Tuning an antibody against an AsnC/Lrp ligand-binding domain

The starting design was an antibody Fv lying across a helix and the adjoining loop of an AsnC/Lrp transcription regulator ligand-binding domain from the TACK group.

Target: MSWLVKACVLIKAVPTKMDNILRYLQGLPQVRKAYFVYGRFDIACFIEAGSPSEVAELTAKINSVEGVRSTETLMEA

Starting design: VH: EVQLVESGGGLVKPGGSLRLSCAASGFDFSDYFMSWVRQTPEKRLEWVATIDDDGSDTYFPDSVQGRFTISRDNAKNSLYLQMNSLRAEDTAVYYCARSSNSIHNWGIWSWGQGTTVTVSS VL: DIVMTQTPLSLSVTPGQPASISCKSSQSLVDDGGLTSLNWYLQKPGQSPQLLIYLVSDRFSGVPDRFSGSGSGTDFTLKISRVEAEDVGVYYCLQGTYLPPTFGGGTKVEIK

Folding the sequences together gives this model.
Amino acid sequence: MSWLVKACVLIKAVPTKMDNILRYLQGLPQVRKAYFVYGRFDIACFIEAGSPSEVAELTAKINSVEGVRSTETLMEA
Amino acid sequence: EVQLVESGGGLVKPGGSLRLSCAASGFDFSDYFMSWVRQTPEKRLEWVATIDDDGSDTYFPDSVQGRFTISRDNAKNSLYLQMNSLRAEDTAVYYCARSSNSIHNWGIWSWGQGTTVTVSS
Amino acid sequence: DIVMTQTPLSLSVTPGQPASISCKSSQSLVDDGGLTSLNWYLQKPGQSPQLLIYLVSDRFSGVPDRFSGSGSGTDFTLKISRVEAEDVGVYYCLQGTYLPPTFGGGTKVEIK
């Protein structure tokens, strides 16, 4: 069976774009859950991917979405 | 690997009822919206129903609204479609589907093998 | 409901040659936030459909790079740069931007 990589991508976002970003994330095949959070980041996005390189590719795509300021990725143990 | 196995299809007369089941494995079932999609004998694909991850919201097209009910049992990793007041046009292969977690950006990530429903006199 | 029209209905291709499939929607698939949910699926003979492309142009995991999607608004295209025997089947587009999600009628691809 293929081993899945689990990660959480934390996103800082332009406030007026937060709903659009969430809608984008929720329609991605690698995304288990995504929701608004409060604090240093605005959105938490929990993903499953087939490899660490797929996580990196997805994070790059997320960073290019209009209104995404920055991301940090936390790999799950 | 993701596995979706449908059952419960068969031959039924117009006005009859059937209950379809889908056994899911290989992913965290309770994290995902689940859907039913059907393929008619003419090979057209049609969305039939979607249920959110905890079962609190359900969605249907007008063609089945009021006749079909979708439900899930997250403890058993199972999805269900109750089909009532069946019509000839409901004849199709019914697929269980793991779908996106949004009705506003909806897509299908995984499909089952399908179960055949035939509605005929 | 949004009508998705695929052309051609069928396509016969010599192995190694390109193929192109069109999908046109009856209205724009771009929502208020600029999102377009347009997916492509392949149903090989005797199999369930499988995802190839999502969000117009993103390849699903494990899909060869000979498959590419493009388009905007109402006009969308799936291209196969070099058709192989394993690419035979029926291709469907799906719009998921607006309820109800609706599929195109399918395009059958054969090897001649």

Numbering is sequential along each chain, with H: and L: marking heavy and light residues and target residues left unprefixed. CDR-H3 followed the target from Arg23 to Arg32, while the light chain covered Tyr24 and Pro29 and formed salt bridges to Arg23 and Lys61. All structures and binding changes here came from computation, and none were measured. Each mutant was compared with its parent, the best design up to that point.

The first mutant, H:Y32N with L:L55F, scored below the parent. The phenylalanine reached beyond Tyr24 to Gly27 and Leu28, but the short asparagine gave up the tyrosine's contact with Arg32. The backbone hydrogen bond from H:Asn101 to Gln26 also disappeared.

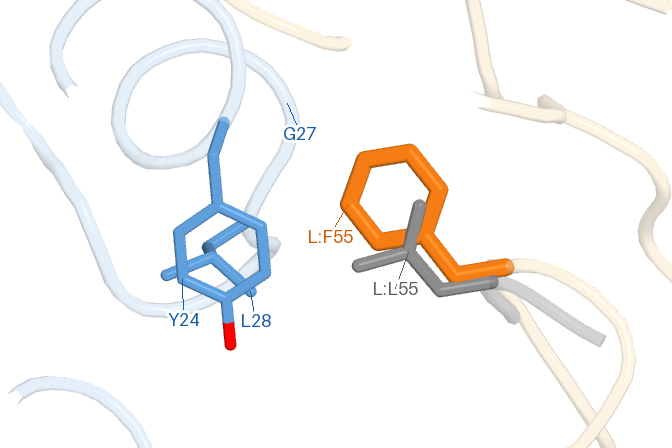
L:L55F beside Tyr24, Gly27 and Leu28, with the old side chain gray, the new one orange and target residues blue. These views use one predicted model apiece and draw its polar contacts as dashes; the text counts only contacts that most of the models share.

H:S100R with L:F60L brought a large predicted loss. H:Ser100 had grazed Gln26 and Gly27, and L:Phe60 had rested on Pro29. The mutant could not be placed reliably, so crowding by arginine and loss of the aromatic ring both remained possible causes.

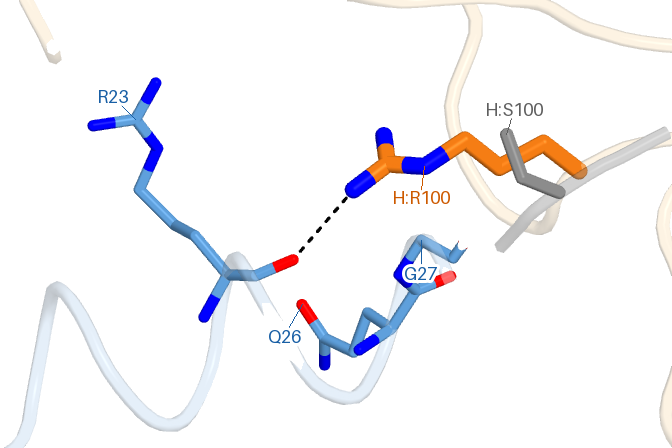
H:S100R with Arg23, Gln26 and Gly27.

H:N101T and H:N105Y together were computed to be unfavorable. Threonine bonded to the Gln26 backbone but lost the main-chain pairing and the link to Arg32. Tyrosine lay against Arg23 and Tyr24 without asparagine's bond to the Arg23 backbone. Those backbone bonds probably mattered more than added bulk.

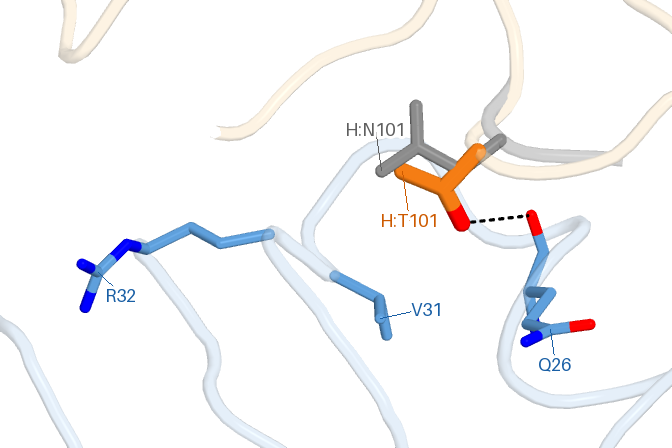
H:N101T with Gln26, Val31 and Arg32.

H:D31Y plus L:D58W was inferior by the score. Tyrosine contacted Arg32 instead of Lys33, and tryptophan spread over Tyr24, Leu28, Lys61 and Val65. The salt bridges from L:Asp58 to Lys61 and H:Asp53 to Lys33 vanished, suggesting that aromatic surface was a poor trade for charge pairing.

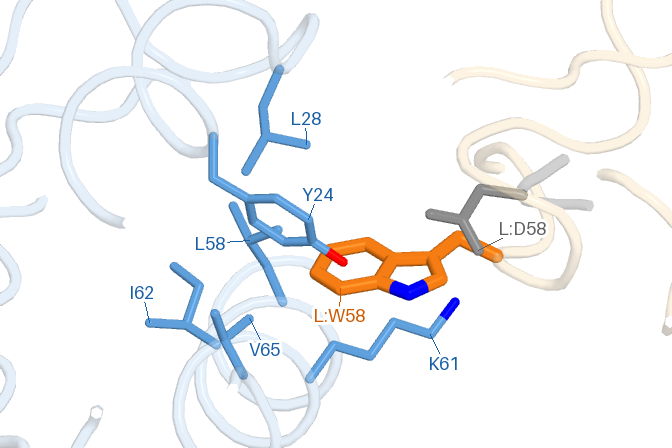
L:D58W among Tyr24, Leu28, Leu58, Lys61, Ile62 and Val65.

H:S102K with L:L35T was predicted to be strongly deleterious. Serine had touched Gln26 and leucine had covered Arg23 and Tyr24, but the mutant's position was uncertain. Lysine may have been repelled by Arg23, or threonine may have offered too little hydrophobic surface.

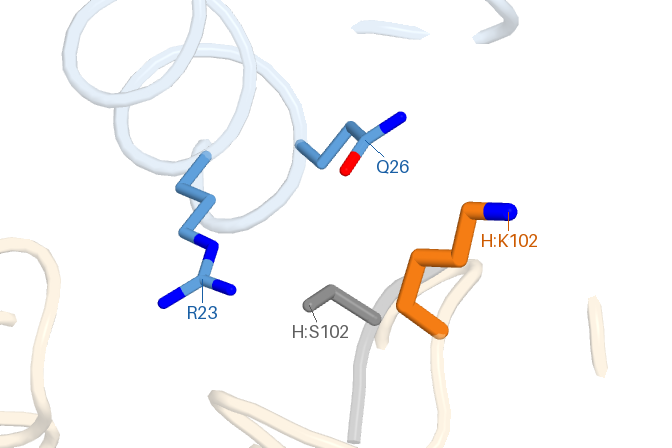
H:S102K near Arg23 and Gln26.

H:S100N with L:L35Y scored far below the parent, again without a dependable binding mode. Both substitutions enlarged side chains facing the helix, so crowding was plausible, though neither was tested alone.

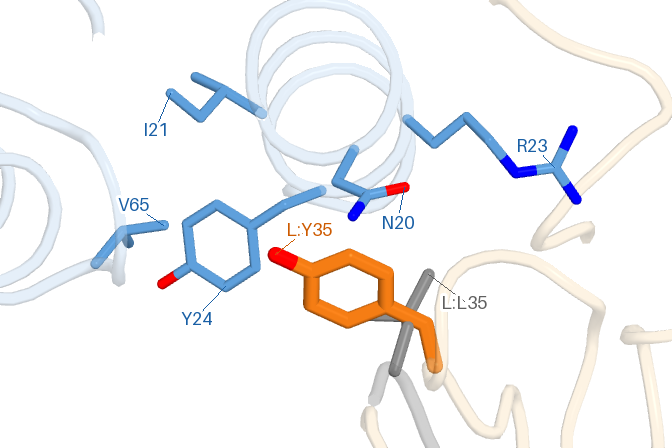
L:L35Y with Asn20, Ile21, Arg23, Tyr24 and Val65.

H:N101Q with H:H104R was predicted to be beneficial and became the parent. Glutamine kept asparagine's bonds to the Gln26 and Arg32 backbone and added packing against Gln26. Arginine lay against Arg23 as histidine had, and reached Asp19 for a salt bridge that may have offset the nearby like charge.

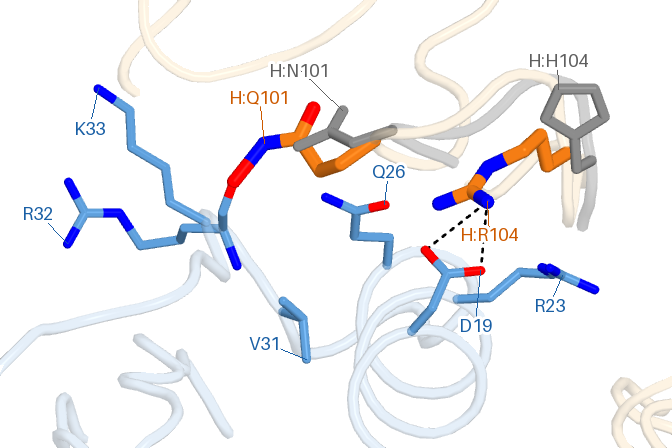
H:N101Q and H:H104R with Asp19, Arg23, Gln26, Val31, Arg32 and Lys33.

H:D28A with H:W109F gave a predicted gain and was carried forward. Alanine made no lasting contact, but it removed a negative charge near Glu48, plausibly relieving repulsion. Phenylalanine retained tryptophan's contacts with Leu28 and Pro29 while letting go of Gly27.

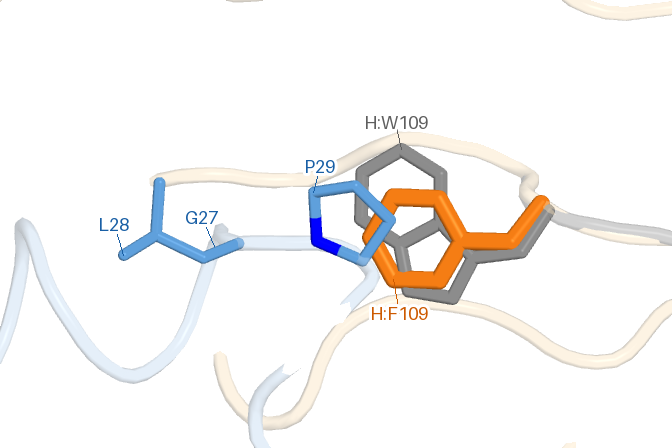
H:W109F against Gly27, Leu28 and Pro29.

H:R98G with L:D31N was computed to be highly unfavorable. The asparagine hydrogen-bonded to Asn20 in place of aspartate's salt bridge to Arg23. H:Arg98 had only brushed Pro29, so any cost of glycine may have come from loosening the base of CDR-H3.

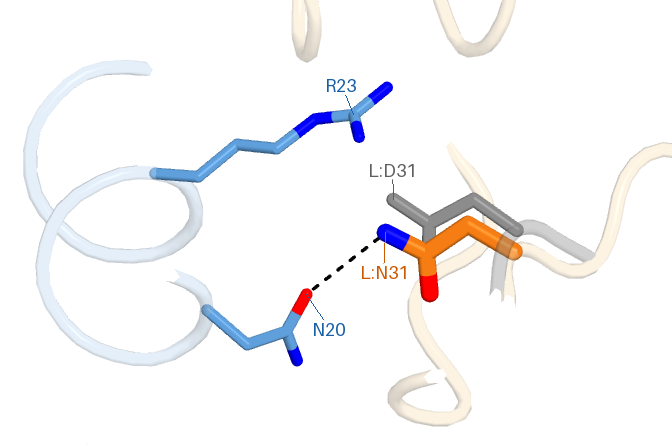
L:D31N with Asn20 and Arg23.

H:Y32I with H:S102N scored above the parent and replaced it. Isoleucine preserved the contact with Arg32. Where serine had simply touched Gln26, asparagine hydrogen-bonded to it and leaned on Arg23, perhaps making up for H:Arg104 losing its bridge to Asp19.

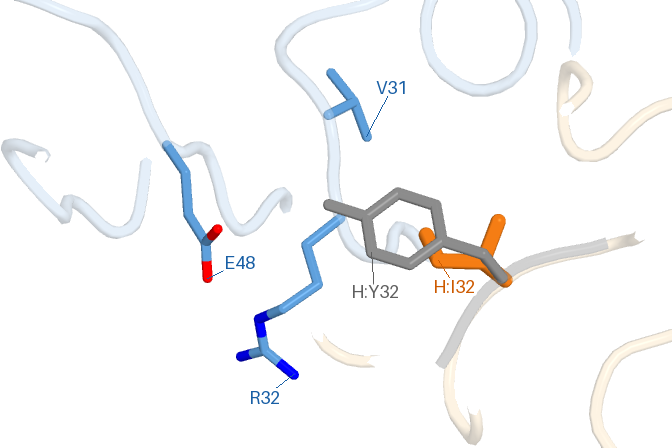
H:Y32I with Val31, Arg32 and Glu48.

The combination of H:I32Q, H:S100T and L:Y98H was superior by the score and was kept. Glutamine touched Val31 and Arg32 only lightly, threonine stayed against Gly27 like serine, and neither light-chain residue engaged the target steadily. These contacts explained little, but a new salt bridge from L:Asp32 to Arg23 may have helped.

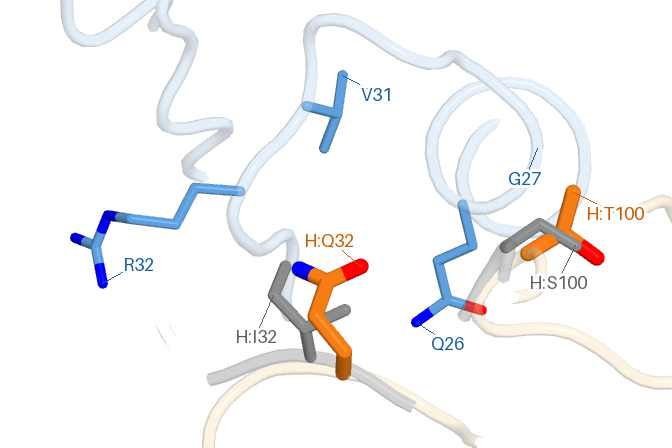
H:S100T and H:I32Q with Gln26, Gly27, Val31 and Arg32.

H:N105D with L:Y54H produced a large predicted loss and no trustworthy placement. Asparagine had bonded to the Arg23 backbone, and the framework tyrosine had covered Pro29. Aspartate cannot donate a side-chain hydrogen bond and histidine offers a smaller, more polar ring, so either could have been responsible.

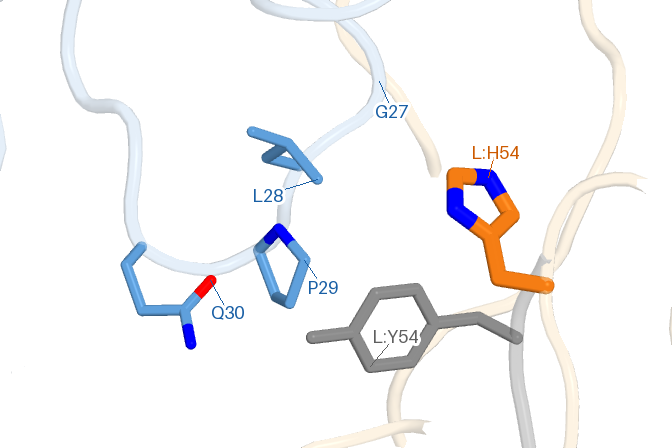
L:Y54H with Gly27, Leu28, Pro29 and Gln30.

H:N105L with L:L55Y was predicted to be deleterious. Leucine still touched Arg23 but lost the bond to its backbone. Tyrosine bonded to the Tyr24 backbone and extended to Gly27 and Leu28, yet the antibody shifted and L:Asp32 parted from Arg23. As in the first mutant, a ring here added contact without an overall predicted gain.

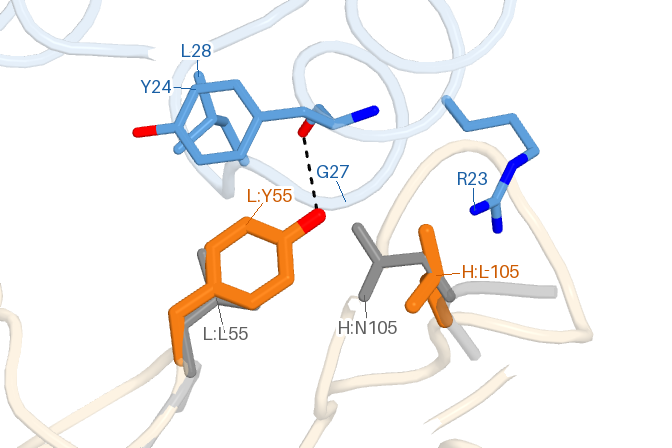
L:L55Y and H:N105L with Arg23, Tyr24, Gly27 and Leu28.

L:D31S with L:D32T was inferior by the score. Both aspartates had formed salt bridges with Arg23, whereas serine only skimmed it and threonine skimmed Asn20. New hydrogen bonds from the antibody backbone to Arg23 apparently could not replace the charges.

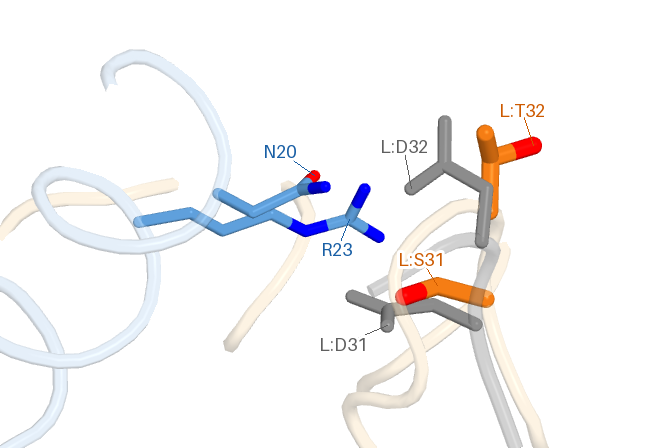
L:D32T and L:D31S with Asn20 and Arg23.

H:Q101N, H:R104H and H:F109H together scored below the parent. Asparagine lacked the bond that glutamine had by then formed to the Val31 backbone, and H:His104 made little contact with Arg23. H:His109 kept Pro29 and bonded to the Gly27 backbone but lost Leu28, so the cost may have been shared.

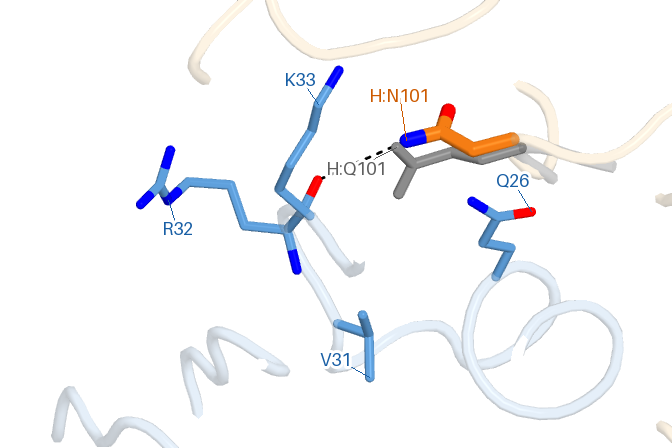
H:Q101N with Gln26, Val31, Arg32 and Lys33.

The best design was the eleventh mutant, which scored far above the start and had a confidently predicted interface. It carried H:D28A, H:Y32Q, H:S100T, H:N101Q, H:S102N, H:H104R, H:W109F and L:Y98H.

Final design: VH: EVQLVESGGGLVKPGGSLRLSCAASGFAFSDQFMSWVRQTPEKRLEWVATIDDDGSDTYFPDSVQGRFTISRDNAKNSLYLQMNSLRAEDTAVYYCARSTQNIRNWGIFSWGQGTTVTVSS VL: DIVMTQTPLSLSVTPGQPASISCKSSQSLVDDGGLTSLNWYLQKPGQSPQLLIYLVSDRFSGVPDRFSGSGSGTDFTLKISRVEAEDVGVYYCLQGTHLPPTFGGGTKVEIK

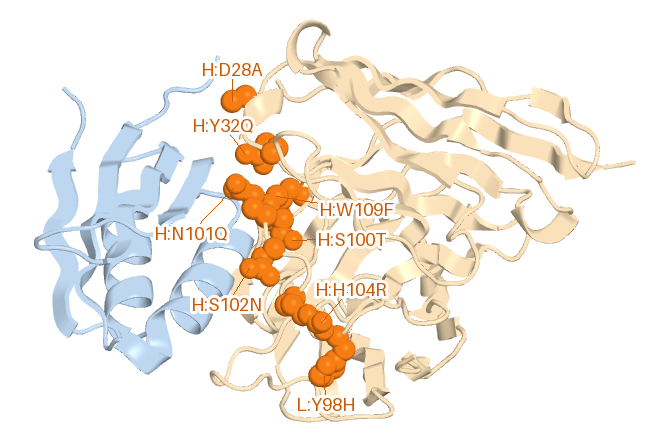
The final complex, with the target pale blue, the binder pale orange and side chains that differ from the start as orange spheres.

Since substitutions came in groups, single-position preferences remained inferences. The predictions favored acids facing the target's basic residues: L:Asp31 and L:Asp32 at Arg23, L:Asp58 at Lys61 and H:Asp31 at Arg32. In CDR-H3 they favored a small H:Thr100 against Gly27, H:Arg104 along Arg23, and neutral amides, with H:Asn102 bonding to Gln26 and H:Gln101 and H:Asn105 gripping the target's backbone. Tyr24 was best met by L:Leu35 and L:Leu55, and Pro29 by the rings of H:Phe109, L:Tyr54 and L:Phe60. The predictions argued against removing the light-chain acids, placing an acid near Glu48, replacing H:Asn105 or H:Arg98, and trading salt bridges or backbone hydrogen bonds for bulk.